# Reading a minibinder interface on a melibiose operon regulator

A phenylalanine sits among leucines and isoleucines in a greasy, helical patch on the melibiose operon regulatory protein of Peptoniphilus harei, with glutamates and lysines along the borders. This patch is the site for a 68-residue, three-helix minibinder. Every structure here is a prediction, and each effect on binding is a computed judgment of the modelled interface, never a measurement.

Target sequence (possibly one domain of the protein): MGFVYKNERLIQRANELIQVLKSEDILGISIKALDFIYDITREKTSEIRKSYQKEEGSEEIILIEEFIKNNLDKDITLDLLTKKFKISKSNLNNKFIRKFQYTPIKYLNNLRMMKAEEILTNTDKNITEIAMELGLTSPSNFTRSFKKFTGLSPSEYRKKEARSE

Starting binder: MSLEEEFAKLFKKAIRALIKYVLNGFNEKDYKEVKKYGKELKEVAEKLKKEGKLSIYEELVVYFILNL

Co-folded model of the target and the binder:
């Protein structure tokens, strides 16, 4: 799975929407979601042009984002990313925030929480198993991060999912 | 759970599915998940609309998700 440079705007919009989803303001979320949907439809209408650009050079920040997405289960540190991609910590953080609205590590955490929602919904794995599968350091850190991300603890989330089948 | 709470839960799930669809590169598995939540969301949205409790913005999001 890979994105070409032309997907940066959609990724930026997606990350903005992740932030507002933690609010209780459904109307505000709706307005941001409509902006996002509009950008998705524009992207889909330009798909033919993208096929001609599959050999485009890649910006290193896009490559780093792809690495993060494909390695959620790994122990990804800022040191690992800077060494692997030969970029300074400040350069990496500044460029990543500019393009994706998060530091690389915060971005990783957000993607892990989205994956955790899927695991909680589709499996019976316990909190320790989920934390381990997602490369997280401890069950308590997972629980805190998940509640901050969704508004519900992992057990509350799973219980609510079961009730609304 | 109230109808409003059910809508809010499904709405956020649909939006998260849509985000995943984009971030994973528009694959078919994620598209089907977006459509699945869109269908569930439409049913709750219609009930809220009958009670006058669905904003035009919420209605448009549901519409566009279903027609994505």
């Amino acid at each position: 799975m890979g994105f070409v440079y032309k997907n940066e705007r959609l990724i930026q919009r997606a990350n903005e929407l992740i932030q507002v989803l933690k609010s209780e303001d459904i109307l505000g979320i709706s307005i941001k979601a409509l902006d996002f949907i509009y950008d998705i439809t524009r992207e889909k209408t330009s798909e033919i042009r993208k096929s001609y650009q599959k050999e485009e050079g890649s910006e290193e920040i896009i490559l780093i984002e792809e690495f993060i997405k494909n390695n959620l289960d790994k122990d990804i540190t800022l040191d690992l990313l800077t060494k692997k991609f030969k970029i300074s910590k400040s350069n990496l953080n500044n460029k990543f925030i500019r393009k994706f609205q998060y530091t690389p590590i915060k971005y990783l955490n957000n993607l892990r929480m989205m994956k955790a929602e899927e695991i909680l919904t589709n499996t019976d794995k316990n909190i320790t198993e989920i934390a381990m599968e997602l490369g997280l350091t401890s069950p308590s850190n997972f629980t805190r991060s998940f509640k901050k991300f969704t508004g519900l603890s992992p057990s509350e989330y799973r219980k609510k999912e079961a009730r609304s089948e | 759970m109230s109808l409003e709470e059910e809508f809010a839960k499904l709405f956020k799930k649909a939006i998260r599915a849509l985000i995943k669809y984009v971030l994973n590169g528009f694959n078919e598995k994620d598209y089907k998940e977006v459509k699945k939540y869109g269908k569930e969301l439409k049913e709750v949205a219609e009930k809220l609309k009958k009670e006058g409790k669905l904003s035009i913005y919420e209605e448009l999001v549901v519409y566009f998700i279903l027609n994505l």

Each mutant is made from the running best and compared with it. All swaps are in the binder.

## Leu18 to Ile

Q: What happens when Leu18, in the first helix, becomes its isomer Ile?

A: The modelled interaction gets weaker, so Leu stays. Leucine lies against target Phe36, Ile37 and Ile40, while isoleucine keeps Phe36 and Ile37 but loses Ile40. Branching closer to the backbone probably suits this surface less well.

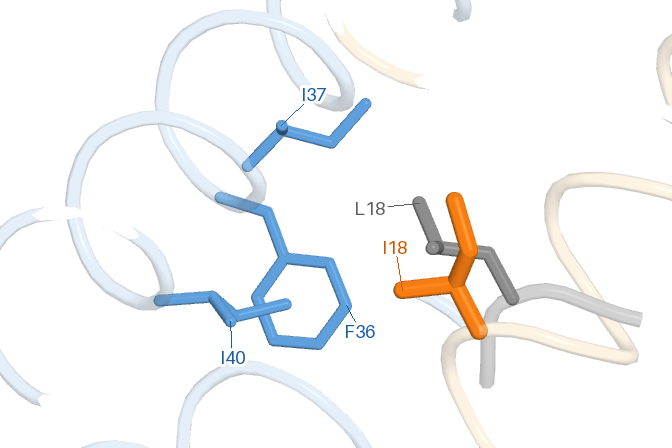
Leu18 to Ile beside target Phe36, Ile37 and Ile40, with the old side chain gray, the new one orange and target residues blue. The close-ups each come from a single predicted structure, whose polar contacts are dashed; the text goes by what most predictions agree on, which may be fewer bonds.

## Ile15 to Ser

Q: How does the first helix respond to Ser in place of Ile15?

A: This swap is predicted to be severely damaging and is dropped. Isoleucine rests on target Leu17 and Leu21, and the serine mutant has no reliable modelled placement. A small hydroxyl side chain presumably leaves those greasy residues poorly covered.

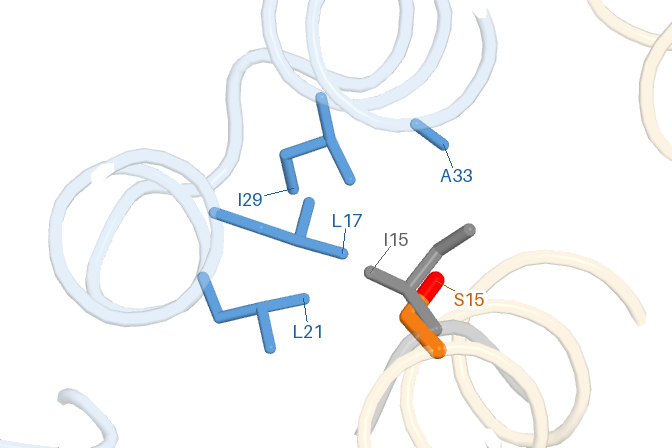
Ile15 to Ser, with target Leu17, Leu21, Ile29 and Ala33.

## Phe64 to Ala

Q: What follows from trimming Phe64, in the third helix, to Ala?

A: The swap is predicted to be tolerated, without a gain, and Phe stays. The ring touches target Leu34 and Ile37. Alanine keeps only Ile37, while binder Leu68 picks up target Ile40. The ring appears dispensable.

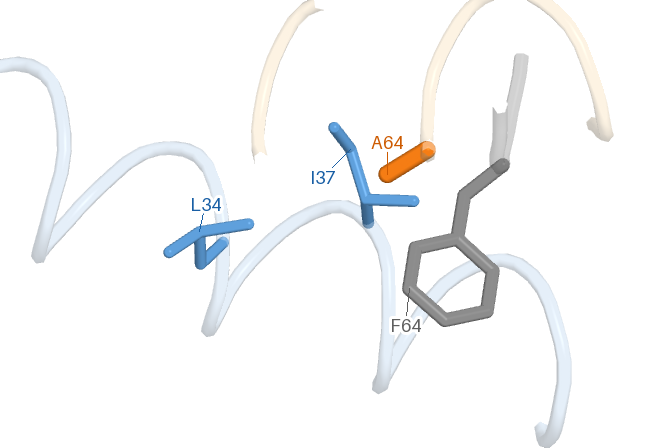
Phe64 to Ala, with target Leu34 and Ile37.

## Phe64 to Ile

Q: And if Phe64 becomes Ile?

A: The calculation strongly disfavors this mutant, and it is discarded. No dependable pose emerges, so contacts cannot explain the result. Since alanine is tolerated, losing the ring against target Leu34 and Ile37 is an unlikely cause. Isoleucine's branch near the backbone may fit this helix position badly.

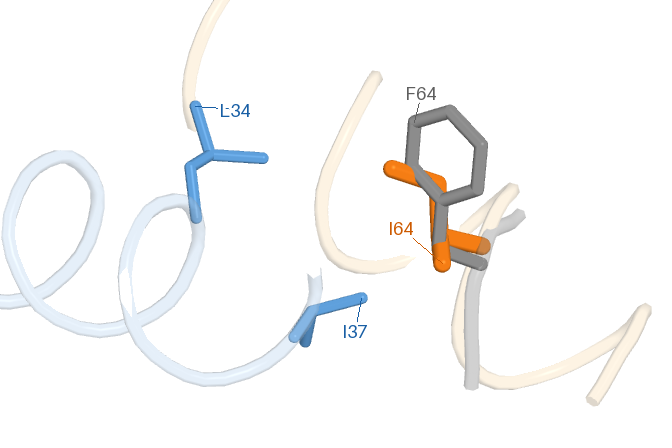
Phe64 to Ile, with target Leu34 and Ile37.

## Phe26 to Tyr

Q: What does changing Phe26 to Tyr do in the loop after the first helix?

A: The modelled interaction gets stronger, and this mutant becomes the running best. Phenylalanine lies against target Leu10 and Glu43, whereas tyrosine leans on target Lys44. A ring with a polar tip plausibly suits this charged border. Other contacts come and go, including the loss of binder Lys12's hydrogen bond to the target Leu21 backbone, so the cause is uncertain.

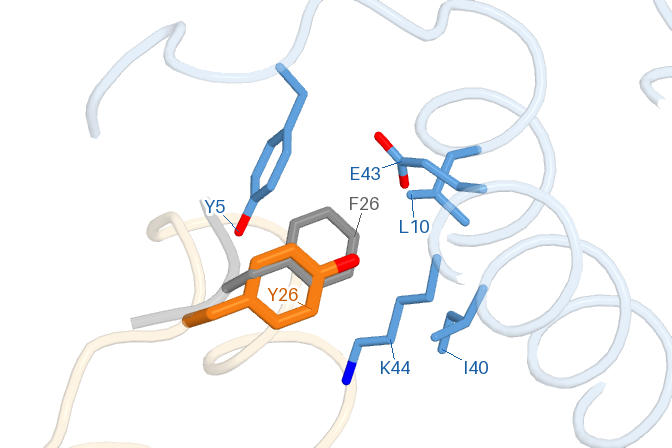
Phe26 to Tyr, with target residues including Leu10, Glu43 and Lys44.

## Ile15 to Leu

Q: How does Leu compare with Ile15?

A: Leucine is favored by the calculation and is carried forward. Isoleucine touches target Leu17 and Leu21, and leucine touches Leu21 and Ala33. Binder Tyr26 also gains a hydrogen bond to target Glu43. Taken with the serine result, this suggests that position 15 needs hydrophobic bulk and that its shape matters.

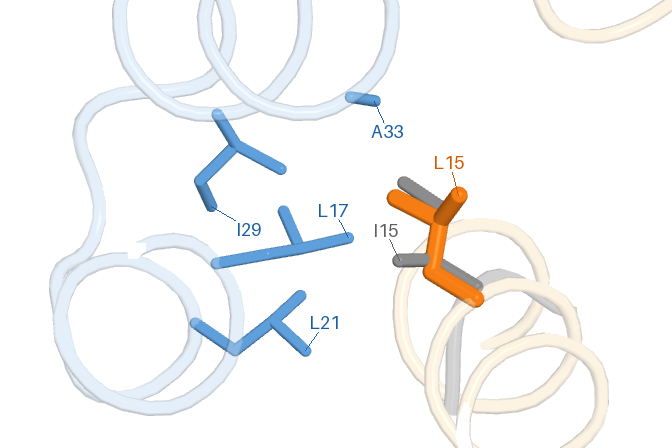
Ile15 to Leu, with target Leu17, Leu21, Ile29 and Ala33.

## Arg16 to Lys

Q: What is the effect of exchanging Arg16 for Lys in the first helix?

A: The modelled interaction is essentially unchanged, so Arg stays. In the running best, arginine rests on target Leu21 and hydrogen-bonds to its backbone. Lysine instead forms a salt bridge with target Glu117, apparently an even trade.

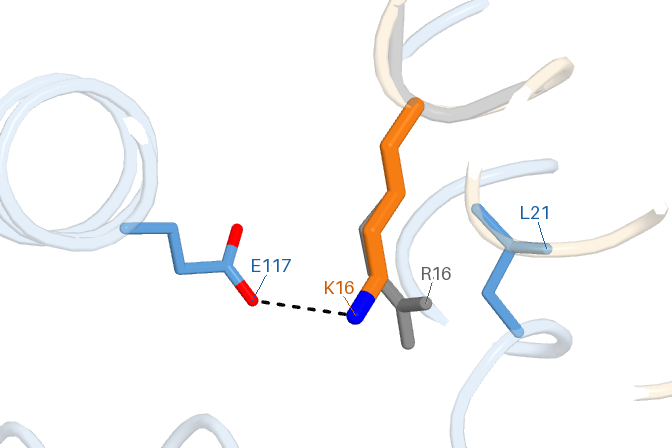
Arg16 to Lys, with target Leu21 and Glu117 and the old binder laid onto the new pose.

## Met1 to Pro, Lys9 to Arg, Arg16 to Lys and Lys20 to Arg

Q: What happens when Met1 becomes Pro, Lys9 and Lys20 become Arg, and Arg16 becomes Lys?

A: The combination is predicted to be advantageous, and all four swaps enter the running best. Neither residue at position 1 holds the target steadily. Where the old lysines have no lasting contacts, Arg9 pairs with target Glu161, and Arg20 pairs with target Glu118 and hydrogen-bonds to the target Met114 backbone. Lys16 gives up arginine's backbone hydrogen bond, but lies along target Leu21 and Met114 and bridges to Glu117.

Binder Lys13 also gains hydrogen bonds to target Thr121 and Tyr157. Better pairing with the acidic border is a likely explanation, though no single swap can take the credit.

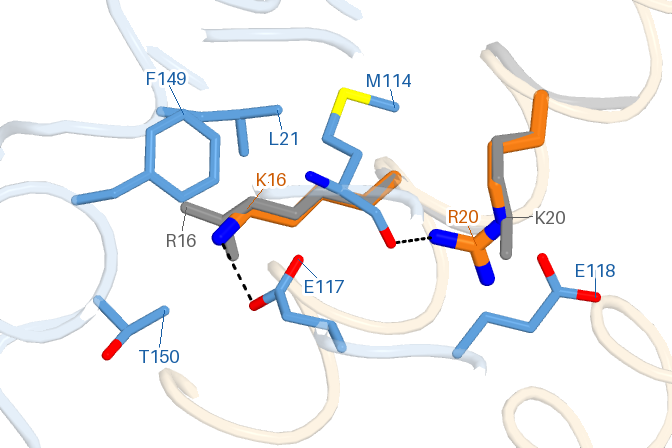
Arg16 to Lys and Lys20 to Arg, with target Leu21, Met114, Glu117 and Glu118 among those drawn and the old binder laid onto the new pose.

## Leu18 to Tyr

Q: How does Tyr fare in place of Leu18?

A: The modelled interaction gets much weaker, and Leu is retained. Leucine here touches target Phe36 and Ile40, while tyrosine touches Phe36 and Ile37. Binder Leu15 also loses its current contact with target Leu17, and binder Ile19 loses target Phe36. Like isoleucine, tyrosine misses Ile40, and its bulk may disturb the neighboring packing.

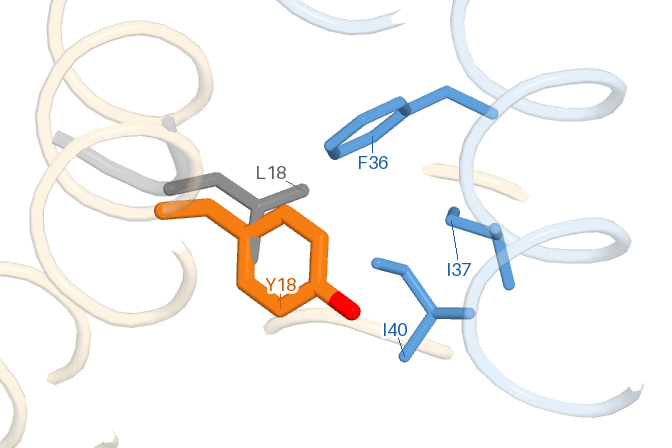
Leu18 to Tyr, with target Phe36, Ile37 and Ile40.

## Phe64 to Tyr

Q: What does a hydroxyl do when Phe64 becomes Tyr?

A: The calculation is indifferent, and Phe stays. Both rings rest on target Ile37, and the hydroxyl finds no partner on the target. As with alanine, this suggests that position 64 contributes little through its ring.

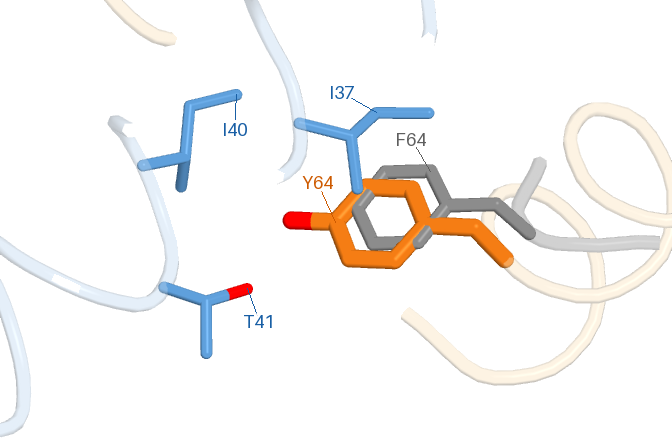
Phe64 to Tyr, with target Ile37, Ile40 and Thr41.

## Arg9 to Lys, Leu15 to Ile, Arg20 to Lys and Tyr26 to Phe

Q: What happens when Arg9 and Arg20 return to Lys, Leu15 to Ile and Tyr26 to Phe?

A: The calculation strongly disfavors the set, and none of it is kept. Lys9 only grazes target Lys160 and Glu161, without arginine's salt bridge. Ile15 loses target Ala33. Lys20 still pairs with target Glu118 but drops the bond to the Met114 backbone. Phe26 touches target Leu10 and Glu43 but cannot form tyrosine's hydrogen bond. The result agrees with the earlier predicted gains without separating their contributions.

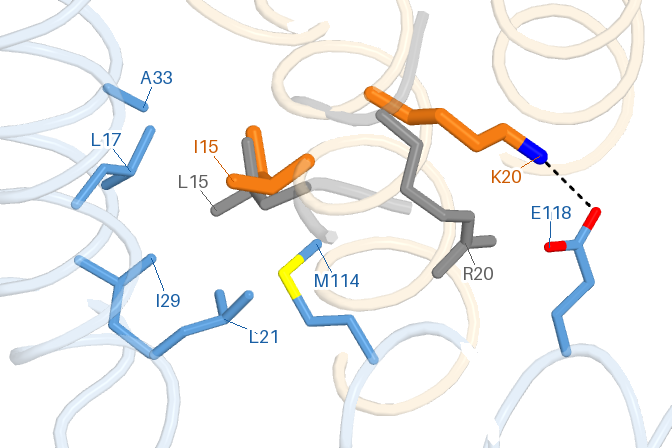
Leu15 to Ile and Arg20 to Lys, with target residues including Leu17, Leu21, Ala33, Met114 and Glu118.

## Leu23 to Lys

Q: What comes of replacing Leu23, at the end of the first helix, with Lys?

A: The swap is predicted to be highly damaging, so Leu stays. Lysine keeps leucine's contacts with target Ile11 and Ala14 and adds a hydrogen bond to target Asn15. However, the binder shifts, and its Arg9 loses the salt bridge to target Glu161. Placing a charge on this nonpolar spot probably costs more than the new bond returns.

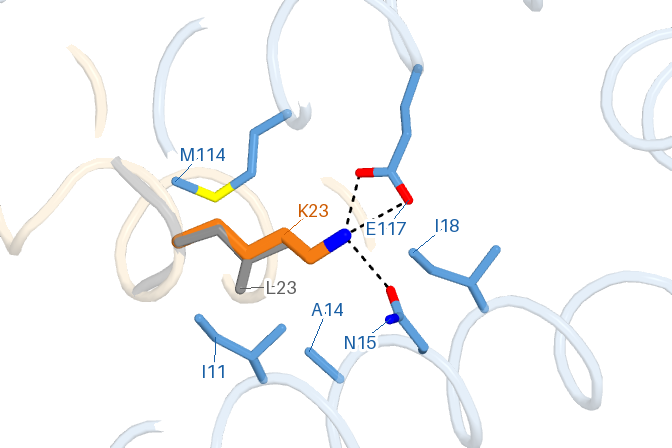
Leu23 to Lys, with target Ile11, Ala14 and Asn15 among those drawn and the old binder laid onto the new pose.

## Lys13 to Asp

Q: How does the first helix take a charge reversal, Lys13 to Asp?

A: The modelled interaction weakens, and Lys is kept. Lysine forms a salt bridge with target Glu161 and hydrogen bonds with target Thr121 and Tyr157. Aspartate has no lasting contact, and binder Arg9 loses its bridge to Glu161 too. A short, negative side chain seems poorly matched to this acidic border.

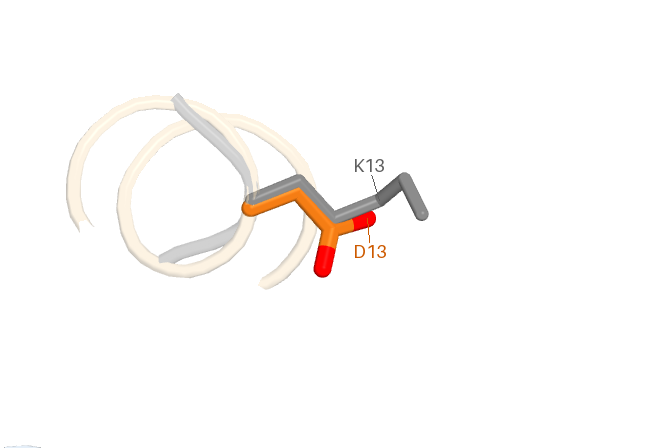
Lys13 to Asp, with the old binder laid onto the new pose and no target residue near enough to draw.

## Phe7 to His, Arg9 to Met, Leu18 to Val and Tyr26 to Ala

Q: What is the combined effect of Phe7 to His, Arg9 to Met, Leu18 to Val and Tyr26 to Ala?

A: This mutant is disfavored by the calculation and set aside. His7 loses phenylalanine's faint contact with target Ile26. Met9 rests on target Lys160 instead of pairing with Glu161. Val18 hardly reaches target Phe36 and Ile40, and Ala26 touches target Tyr5 in place of the hydrogen bond to Glu43. Both packing and polar contacts suffer, so the blame cannot be assigned.

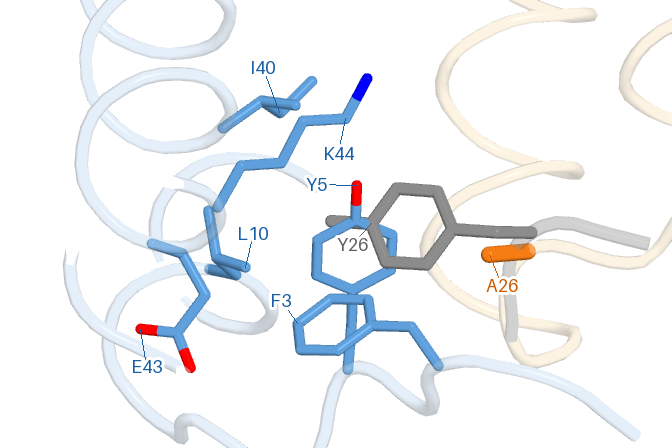
Tyr26 to Ala, with target residues including Tyr5, Glu43 and Lys44.

## Val22 to Trp

Q: What happens when Val22, in the first helix, grows to Trp?

A: The modelled interaction gets weaker, and Val stays. Tryptophan keeps valine's contacts with target Leu10, Phe36 and Ile40, adds target Lys6, Ile11 and Ala14, and hydrogen-bonds to Glu43. Meanwhile, binder Leu15 loses target Leu17, and binder Lys13 loses target Thr121 and Tyr157. The large ring may gain local contact at the expense of the whole helix's fit.

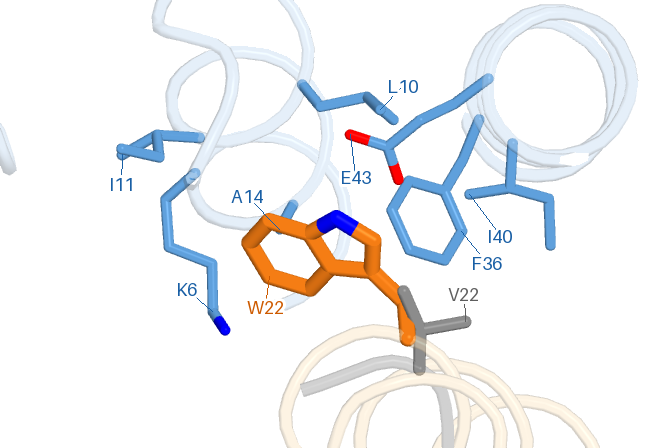
Val22 to Trp, with target residues including Leu10, Phe36, Ile40 and Glu43.

## Tyr37 to Phe

Q: What does changing Tyr37 to Phe do in the second helix?

A: The swap is predicted to be tolerated but brings no benefit, so Tyr stays. Tyrosine only brushes target Thr121, and phenylalanine makes no persistent contact. Binder Lys13 loses target Tyr157 and binder Leu15 loses target Leu17 here too, which cautions against blaming those losses alone in other mutants.

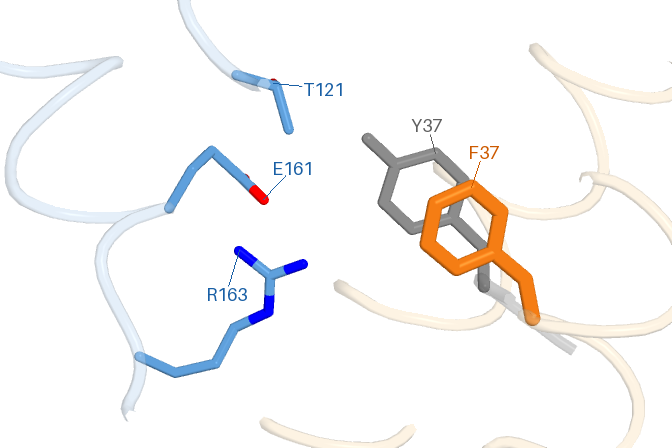
Tyr37 to Phe, with target Thr121, Glu161 and Arg163.

## Ala8 to Glu, Arg20 to Met, Tyr57 to Phe and Phe64 to Met

Q: How does the binder fare with Ala8 to Glu, Arg20 to Met, Tyr57 to Phe and Phe64 to Met?

A: The modelled interaction becomes far weaker, and the running best stands. Glu8 still touches target Ile26 but brings a negative charge near target Glu24, which loses its salt bridge to binder Lys12. Met20 lies on target Met114 without arginine's hydrogen bond or its bridge to Glu118. Phe57 keeps target Leu27 but loses Leu34, and Met64 keeps target Ile37. Poorer charge matching is plausible, but no swap is isolated.

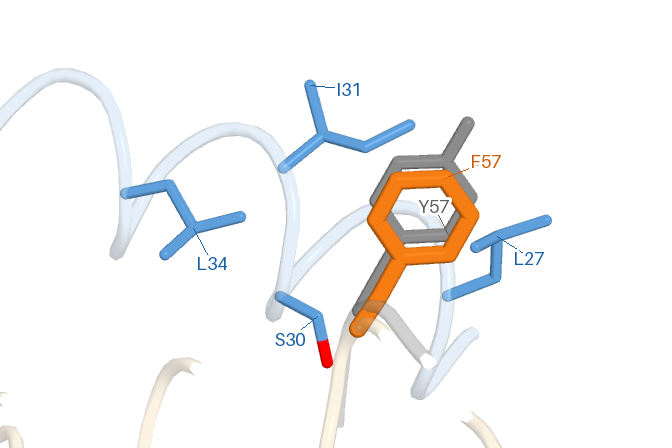
Tyr57 to Phe, with target Leu27, Ser30, Ile31 and Leu34.

## Arg9 to Met, Phe11 to Gln, Lys16 to Arg and Lys29 to Met

Q: What results from combining Arg9 to Met, Phe11 to Gln, Lys16 to Arg and Lys29 to Met?

A: The set is predicted to be very damaging and is not kept. The binder moves on the target, and salt bridges disappear from binder positions 9, 16 and 29 to target Glu161, Glu117 and Glu118, respectively. Met9 has no regular partner, Arg16 keeps only target Leu21, and Met29 settles on target Tyr107 and Leu111. Where Phe11 covers target Ile26, Ile29 and Ser30, Gln11 touches Ile29 and hydrogen-bonds to Ser30. Lost charge pairs and lost hydrophobic cover may both contribute.

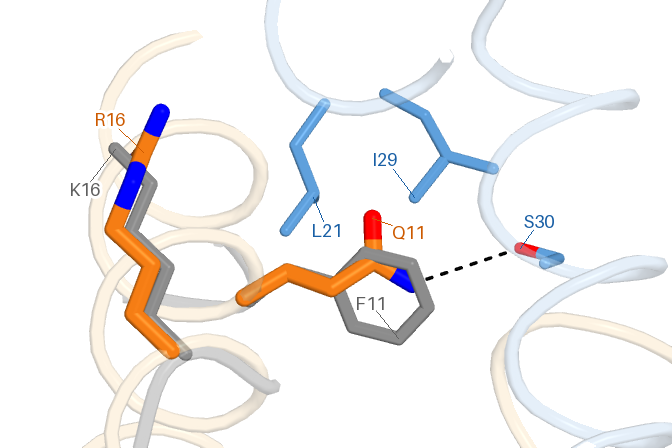
Lys16 to Arg and Phe11 to Gln, with target Leu21, Ile29 and Ser30 and the old binder laid onto the new pose.

## Glu6 to Trp, Lys12 to Leu, Ile19 to Phe and Tyr26 to Asn

Q: What do Glu6 to Trp, Lys12 to Leu, Ile19 to Phe and Tyr26 to Asn do together?

A: The calculation disfavors them heavily, and they are dropped. With no trustworthy pose, only the old contacts offer clues. Glu6 has no stable partner. Lys12 bonds to the backbone of target Leu21 and Ser23 and pairs with Glu24, which leucine's side chain cannot do. Ile19 nestles among target Leu17, Ile18, Phe36 and Met114, where a ring might be crowded. Asn26 may be too short to copy tyrosine's bond to target Glu43.

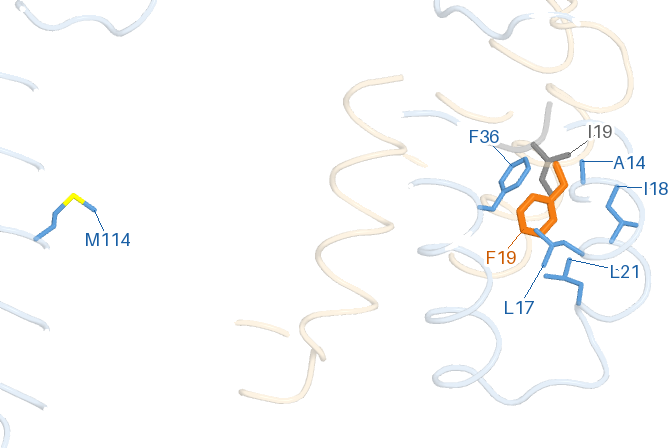
Ile19 to Phe, with target residues including Leu17, Ile18, Phe36 and Met114.

## The overall best

The best design carries Met1 to Pro, Lys9 to Arg, Ile15 to Leu, Arg16 to Lys, Lys20 to Arg and Phe26 to Tyr. Its modelled interaction is much stronger than the starting binder's, and its interface is confidently predicted.

Final binder: PSLEEEFARLFKKALKALIRYVLNGYNEKDYKEVKKYGKELKEVAEKLKKEGKLSIYEELVVYFILNL

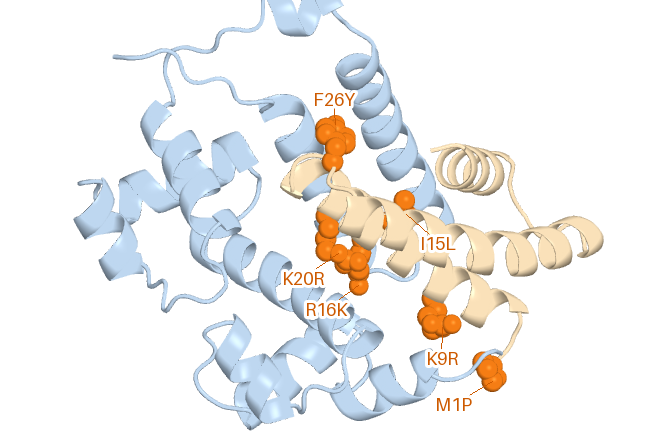
The whole final complex, with the target pale blue, the binder pale orange and the side chains that differ from the start as orange spheres.

## What this target wants

The predictions favor a first helix that lays well-fitted hydrophobic side chains across the patch around target Phe36. Binder Leu15, Leu18, Val22 and Leu23 have support from single swaps, while Phe11 and Ile19 make central contacts but are changed only in combinations. The third helix covers target Leu27, Leu34 and Ile37 through Tyr57, Val61 and Phe64, with Ala or Tyr also tolerated at 64.

Along the borders, the calculations favor long, positive side chains: binder Lys12 for target Glu24, Arg9 and Lys13 for Glu161, Lys16 for Glu117, and Arg20 and Lys29 for Glu118. Much of that evidence comes from grouped swaps. At binder position 26, they favor tyrosine, which can hydrogen-bond to target Glu43.

They disfavor Ser at binder position 15, Lys at 23, Asp at 13, Ile at 18 or 64, and bulky rings such as Tyr at 18 or Trp at 22, even when the new side chain adds contacts.